# Designing a minibinder for a PfkB family carbohydrate kinase

This site on an Actinomycetes PfkB family carbohydrate kinase poses a mixed chemical problem. A binder must satisfy the backbone hydrogen bonds of an exposed strand, cover leucine-rich helices and accommodate the charged groups among them. All structures here are models, and the effects on binding are estimates that no experiment has tested.

Target: MLAEAGPQAAPDLLKPNAEELTQLGGGDPEELEAAAAAGDLRPTVVSARRLLERGVGAVLTTLGGSGAVLVTAEGAWFGRAPKITVRSTVGAGDSALSGYLLGSLRGLPERDRVALAVAYGSAAAQLPGTGLPGPDHVDPSGVETSDIHL

Starting binder: HSLNYLMRVYSDPDSKSLILYLIDSNGVRDRRIIDLSPIKDEDDDKKLVEAIHDFTKEVEEKRKKR

This is the structural model for those sequences.
């Protein structure tokens, strides 16, 4: 499977959802999602850290309406998705990835990268299915962030 | 359906580019190299959003035609 993905080196970033994360790092995806909805992100962090042990540089796990979790060698951060009127979930994960990458290009701290990821994903979800968010659609200061401690 | 999109990202330290892979349960579905050199400030941010969306939309359109 991974032999067709390109070089044998581990990627700098994986952006899984809960199902994809647990397929690679263990755990039960429904349990992870339920824990996240209840405010407990530790199962997500445990699973993501197993991917870091394999050499992955960063894991940005998207958790739908709960938000997103970033795990790196430096720590783990949660960005809470705001309550929104969802118009379409098409492309929300792509927009979250875009937000993270823009933060990385700008040299933002990890907490702020996750806030930008959640802001872009939430903005995408509020647009009609063909609309794409730009910087005028996002408010990362409106995203609650926190450190996750095991 | 069996298709879950897993985005794998590799950066090239010698150039401003990303290599993206979309992977499902059947293996790698597609890959794309994205040039980041046009992304210089906030006015360019939407270019990246569009590039990533176009990549995944292209893969989904191929899936529908199978």
């Amino acid at each position: 499977m991974l032999a067709e993905a390109g070089p044998q080196a581990a990627p700098d970033l994986l952006k899984p959802n809960a199902e994809e994360l647990t397929q690679l790092g263990g755990g039960d995806p429904e349990e992870l999602e339920a824990a996240a909805a209840a405010g407990d992100l530790r199962p997500t962090v445990v699973s993501a850290r197993r991917l870091l042990e394999r050499g992955v540089g960063a894991v940005l796990t998207t958790l739908g309406g709960s938000g997103a979790v970033l795990v790196t060698a430096e720590g783990a951060w949660f960005g809470r998705a705001p309550k929104i009127t969802v118009r379409s979930t098409v492309g929300a994960g792509d927009s979250a990835l875009s937000g993270y990458l823009l933060g990385s290009l700008r040299g933002l701290p990890e907490r702020d990268r996750v806030a930008l990821a959640v802001a872009y994903g939430s903005a995408a979800a509020q647009l009609p299915g063909t609309g794409l968010p730009g910087p005028d659609h996002v408010d990362p200061s409106g995203v609650e962030t926190s450190d996750i401690h095991l | 359906h069996s298709l879950n999109y897993l985005m794998r990202v590799y950066s090239d330290p010698d150039s401003k580019s990303l290599i993206l892979y979309l992977i499902d349960s059947n293996g790698v579905r597609d890959r794309r190299i994205i040039d980041l050199s046009p992304i210089k400030d906030e006015d360019d941010d939407k270019k990246l959003v569009e590039a990533i969306h176009d990549f995944t939309k292209e893969v989904e359109e191929k899936r529908k035609k199978r």

The 66-residue binder lays its first strand along the target's strand, and its helix across the target's helices and an adjoining loop. Each mutant is made from, and compared with, the best design so far. Mutated residues are the binder's, and the residues they touch are the target's.

## The strand edge and the helix

Would the binder be predicted to bind better or worse after L6->I/V9->F/T56->V? Strand residue L6 touches L14 and P16, V9 pairs with the D12 and L13 backbone, and helix residue T56 hydrogen-bonds to D94.

Result: Much worse, apparently. The pose shifts, with I6 touching P11 and L14, and F9 reaching Y100, L101 and S104. V56 cannot hydrogen-bond to D94. Altered strand pairing and that lost bond may both contribute.

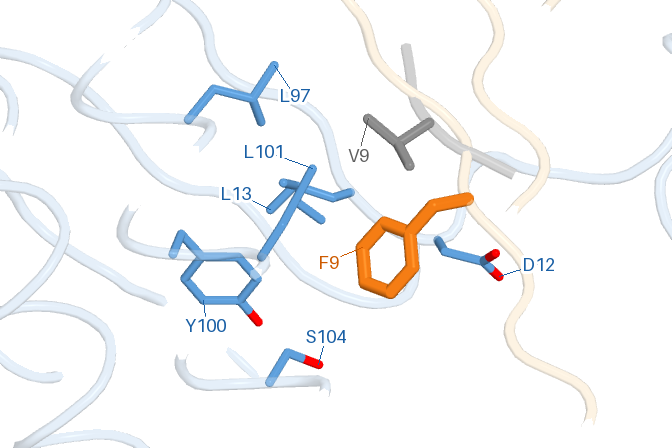
V9->F beside target D12, L13, Y100, L101 and S104, with the old side chain gray, the new one orange and target residues blue. Each close-up shows one of several predicted models, with close polar atoms joined by dashes; only those that persist from model to model count as bonds in the text.

Does D41->Q/E42->V/D45->F damage the modeled interface? Loop residue D41 has no steady partner. On the helix, E42 grazes R106 and P135, while D45 touches L102 and P135 and forms a salt bridge with R106.

Result: Yes, binding likely suffers greatly. V42 meets R106 and P135, and F45 meets S98, G99, L102 and Y120. This packing probably cannot compensate for removing acids near positively charged R106.

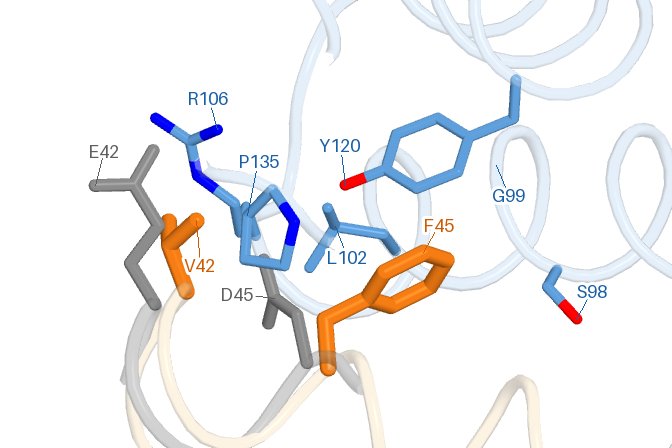
D45->F and E42->V with target S98, L102, R106, Y120 and P135.

How does G27->V/K40->Y change predicted binding? Neither loop residue has a steady target contact.

Result: It erodes binding. Y40 gains L105, V27 touches nothing, and binder K46 leaves L132. The contacts offer no clear explanation, though valine may strain a turn suited to glycine.

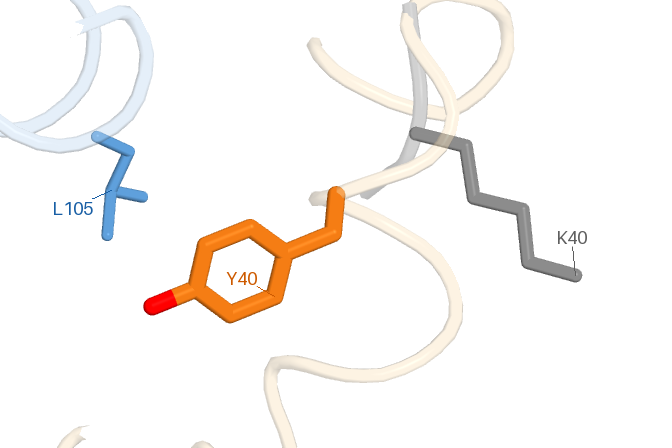
K40->Y beside target L105.

Is the computed effect of S11->R/K46->I on affinity positive, negative or null? Strand residue S11 hydrogen-bonds to D12. Helix residue K46 bonds to the L132 backbone and touches G134.

Result: Roughly null. R11 keeps a backbone bond to D12, while I46 only brushes L132, P133 and G134. Neither original side-chain bond seems essential.

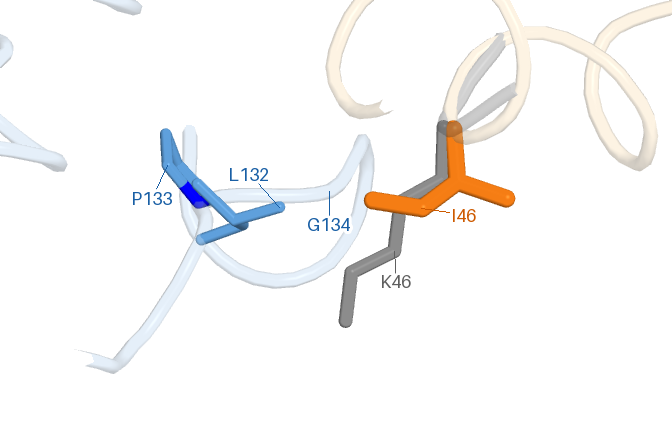
K46->I with target L132, P133 and G134.

## The helix start and nearby loops

Should modeled binding be better or worse after E42->V/K46->V? E42 lies near R106 and P135, and K46 rests on L132 and G134.

Result: Much worse. Both valines touch P135, which binder D45 loses. Because isoleucine is tolerated at 46, suspicion falls on E42->V, although no mutant isolates it.

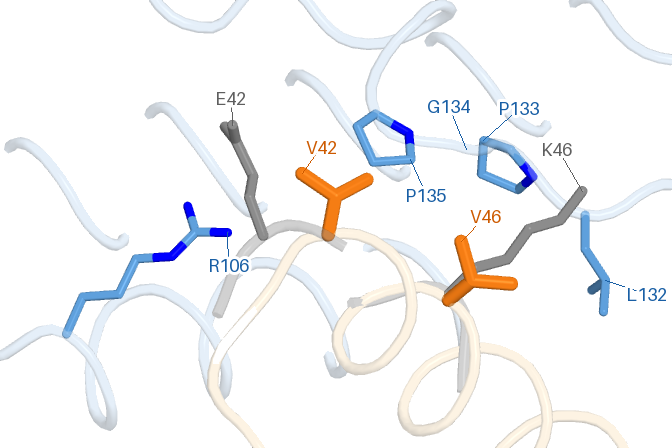
K46->V and E42->V with target R106, L132 and P135.

Would S25->T/K40->L/D45->Q harm the interface? Loop residues S25 and K40 lack steady contacts, whereas D45 pairs with R106.

Result: Yes, predicted binding suffers severely. No reliable pose emerges, so new contacts cannot be assigned. Neutral glutamine cannot form the salt bridge, which is one possible cause.

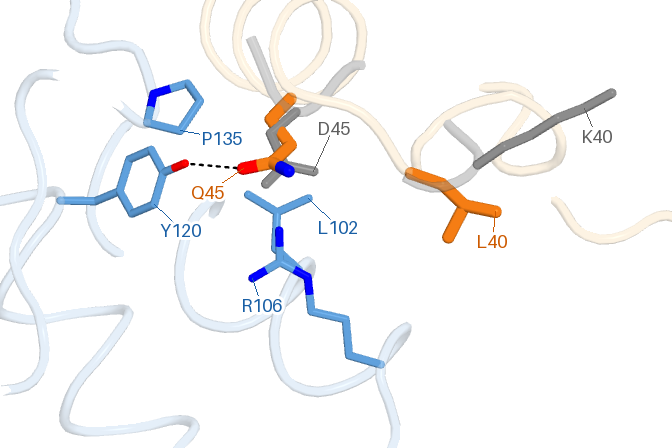
D45->Q and K40->L with target L102, R106, Y120 and P135.

What is S11->E/D45->G expected to do to binding? S11 bonds to the target's D12, and D45 contacts L102, R106 and P135.

Result: It weakens binding. E11 barely reaches D12, and G45 only grazes L102, Y120 and P135. Placing two acids together, losing the salt bridge and loosening the helix with glycine could each cost something.

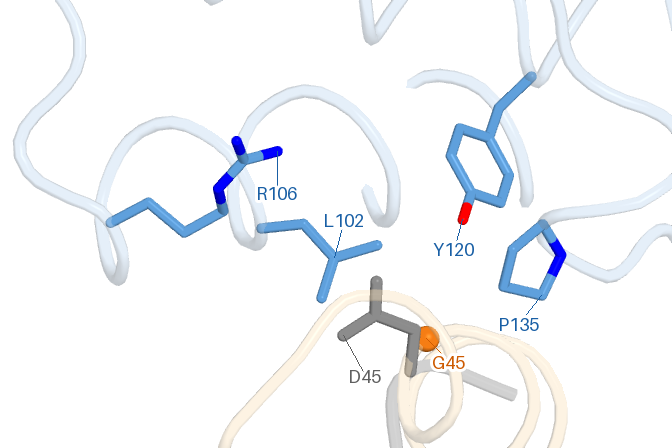
D45->G with target L102, R106, Y120 and P135.

Is the predicted effect of S25->L/G27->N/K40->N positive, negative or null? All three loop positions lack steady target contacts.

Result: Strongly negative. L25 brushes M1 and L14, the asparagines find no partner, and the pose shifts, pulling binder L36 off L105. Altered loop shape may be responsible, but the contacts do not settle it.

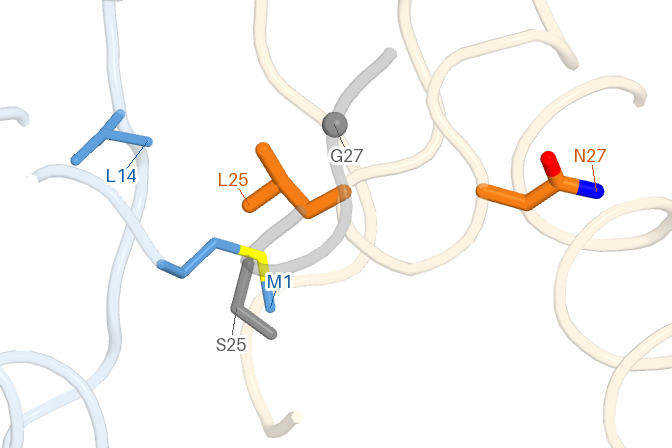
S25->L and G27->N near target M1 and L14, with the old binder laid onto the new pose.

## The sheet and its neighbors

Would Y10->F/Y21->F make predicted binding better or worse? These sheet tyrosines bond to the backbone of A9 and A5, respectively, and touch neighboring residues.

Result: Neither, it should be similar. F10 lies against A5, A9, A10 and P11, while F21 has no steady contact. Both hydroxyls seem dispensable, perhaps because water can satisfy their partners.

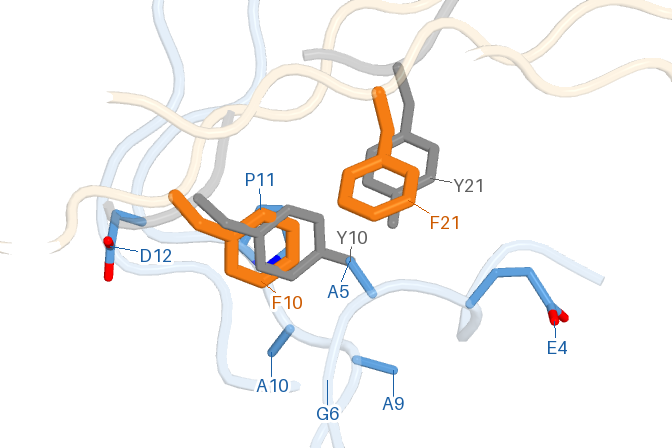
Y10->F and Y21->F with target A5, A9, A10 and P11.

Does N4->L/Y10->V/S25->K damage the interface? Strand residue N4 grazes E20, Y10 contacts A9 through P11, and S25 has no steady partner.

Result: No, binding likely holds. L4 rests on P16 and E20, while V10 and K25 make no steady contact. The gain at 4 may offset the loss at 10, or both may matter little in this pose.

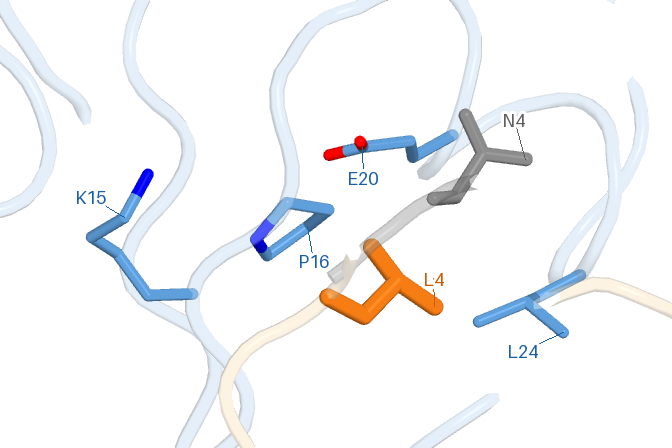
N4->L with target P16 and E20, with the old binder laid onto the new pose.

How does Y21->F/D45->E/L48->R change modeled binding? Y21 touches A5 and G6, D45 bridges to R106, and both D45 and helix residue L48 touch L102.

Result: It erodes binding sharply. The pose shifts and F21 meets G6 and P7. E45 keeps the bridge, but both it and R48, now on L105, leave L102. Since F21 is tolerated earlier, the likelier problem is longer, charged side chains on this leucine patch.

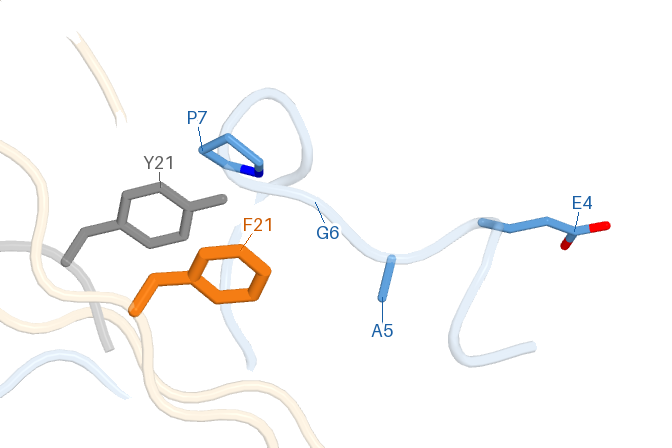
Y21->F with target A5, G6 and P7.

## Along the helix face

Is the computed effect of D41->I/K46->M on affinity positive, negative or null? D41 has no steady contact, and K46 bonds to the L132 backbone.

Result: Negative. I41 reaches L102, L105 and R106, while M46 touches L132 and P133. The added contacts do not explain the decline, though losing an acid near R106 might.

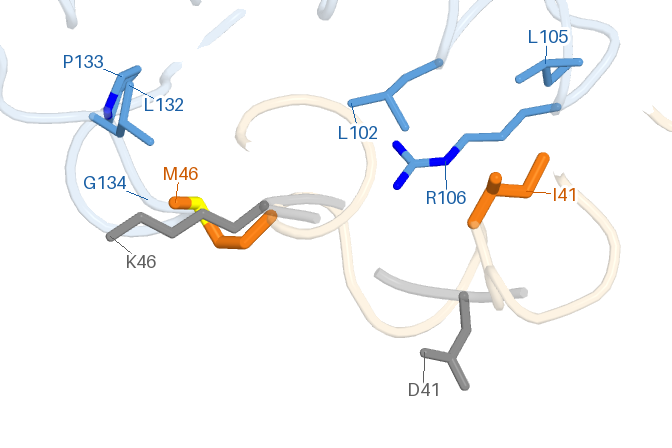
K46->M and D41->I with target L102, L105, R106, L132 and P133.

Would the binder be expected to bind better or worse after R29->V/H53->R? R29, on the third strand, has no steady contact, and helix residue H53 touches L132.

Result: Better, and this mutant becomes the best design so far. R53 keeps L132, reaches G91 and forms a salt bridge with D94. Its length and charge probably explain the gain, although V29, which touches nothing, could help indirectly.

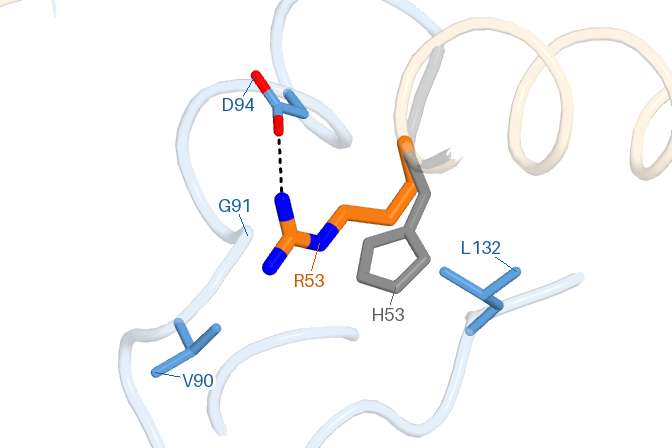
H53->R with target G91, D94 and L132.

Does D12->E/I52->A damage the modeled interface? The binder's D12 has no steady partner, while helix residue I52 sits against D94, L97 and S98.

Result: Yes, binding likely suffers badly, and no dependable pose is found. Alanine probably leaves a gap where isoleucine fills the center of the helix interface, though E12 cannot be excluded.

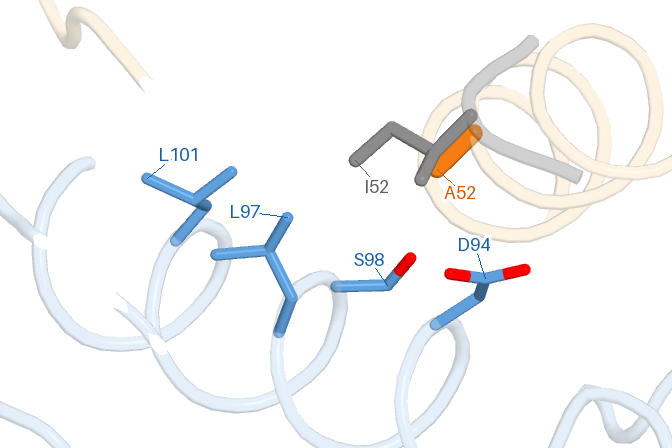
I52->A with target D94, L97 and S98, with the mutant laid onto the earlier design's pose.

What does L18->V/K46->E do to predicted binding? L18, on the second strand, touches L101, and K46 bonds to the L132 backbone.

Result: It leaves binding about as is. V18 loses L101, and E46 moves to G134 and P135. Tolerance of a charge reversal suggests that position 46 is peripheral.

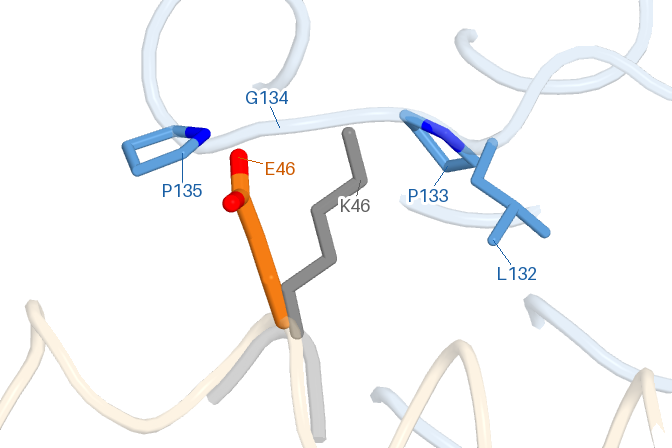
K46->E with target L132, G134 and P135.

## The first strand and the helix together

Is the modeled effect of N4->L/M7->V/L18->I positive, negative or null? N4 touches E20, M7 pairs with the K15 backbone and touches L97, and L18 touches L101.

Result: Strongly positive, making this the best design so far. The strand pairing slides by two residues: V7 now pairs with D12 and L13, and binder Y5 with K15. L4 nestles among M1, L14, P16 and E20, binder S2 bonds to N17 and E20, and I18 only grazes L101. N4->L brings no net gain in its earlier combination, so the benefit probably depends on this new alignment, which strand-favoring valine may encourage.

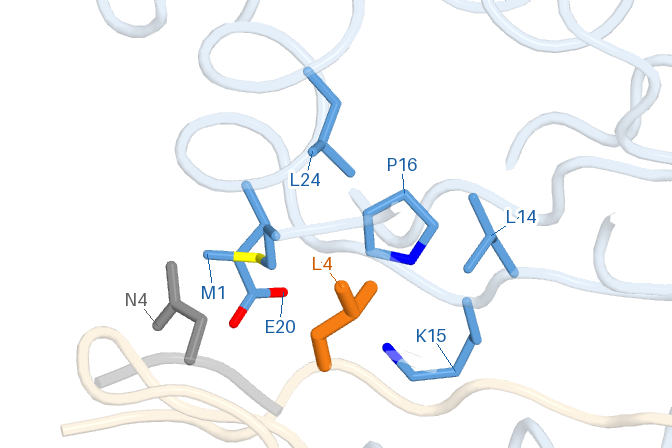
N4->L with target M1, L14, P16 and E20, with the old binder laid onto the new pose.

Would predicted binding be better or worse after V9->W/Y21->W/E50->K? V9 bonds through its backbone to D12, Y21 grazes P7, and helix residue E50 touches L132.

Result: Neither, it should be similar. W9 keeps its bond and reaches L101 and S104, W21 meets P7, and K50 retains L132. This pose seems to have room for large rings without profiting from them.

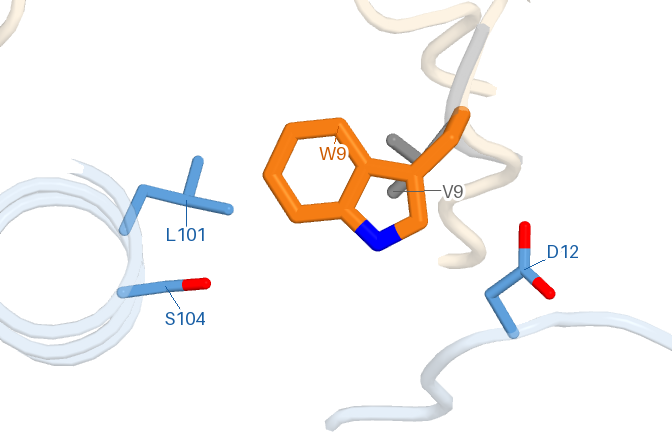
V9->W with target D12, L101 and S104.

Would I23->R/L36->I/R53->M harm the interface? Sheet residue I23 touches M1, and loop residue L36 touches L105. R53 bridges to D94 and now hydrogen-bonds to S95 and the backbone of G91, T130 and G131.

Result: Yes, predicted binding suffers greatly. R23 loses M1, while I36 keeps L105. M53 touches D94, T130 and L132 but cannot replace arginine's polar network, probably the main loss.

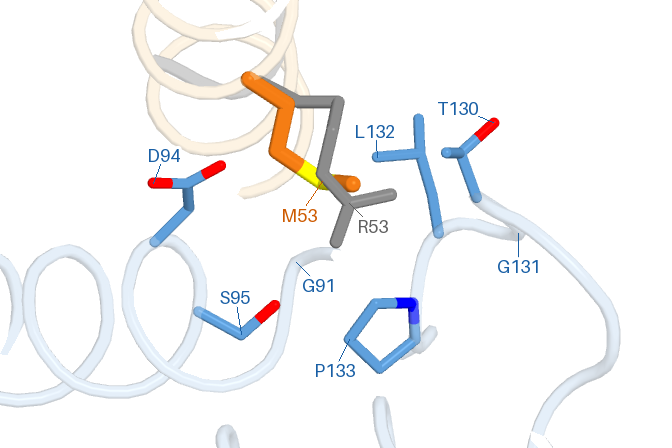
R53->M with target G91, D94, S95, T130, G131 and L132.

How does L4->V/I23->L/L48->M change computed binding? L4 contacts M1, L14, P16 and E20, I23 touches M1, and L48 touches L102.

Result: It erodes binding sharply. V4 retains only E20, L23 loses M1, and binder S2 loses N17, although M48 spreads over S98, L101 and L102. Valine is probably too short to anchor the strand's end.

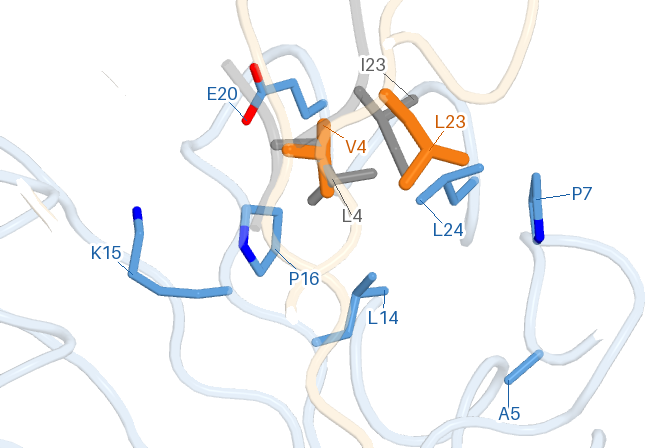
L4->V and I23->L with target L14, P16 and E20.

## What the target wants

The best design overall carries R29->V/H53->R and N4->L/M7->V/L18->I. It is predicted to bind far better than the start, with a confidently modeled interface.

Final binder: HSLLYLVRVYSDPDSKSIILYLIDSNGVVDRRIIDLSPIKDEDDDKKLVEAIRDFTKEVEEKRKKR

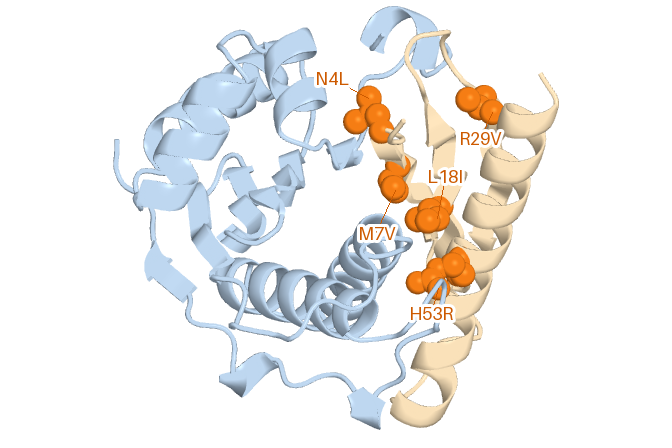
The whole final complex, with the target pale blue, the binder pale orange and side chains that differ from the start as orange spheres.

The predictions favor a binder strand that pairs with target D12, L13 and K15 through Y5 and V7, anchored by leucine at 4 against L14 and P16. On the helix, they favor arginine at 53 for target D94 and nearby backbone oxygens, hydrophobic I52 and L48 against L97 and L102, and a short acid at 45 facing R106. Binder positions 10, 21, 46 and 50 appear more forgiving.

Because mutations come in groups, individual assignments remain inferences. The models argue against shrinking binder residues 4 or 52, putting charge at 48, neutralizing 53, or removing the acids at 41, 42 and 45. They also counsel care with the loop around G27, even where it barely reaches the target.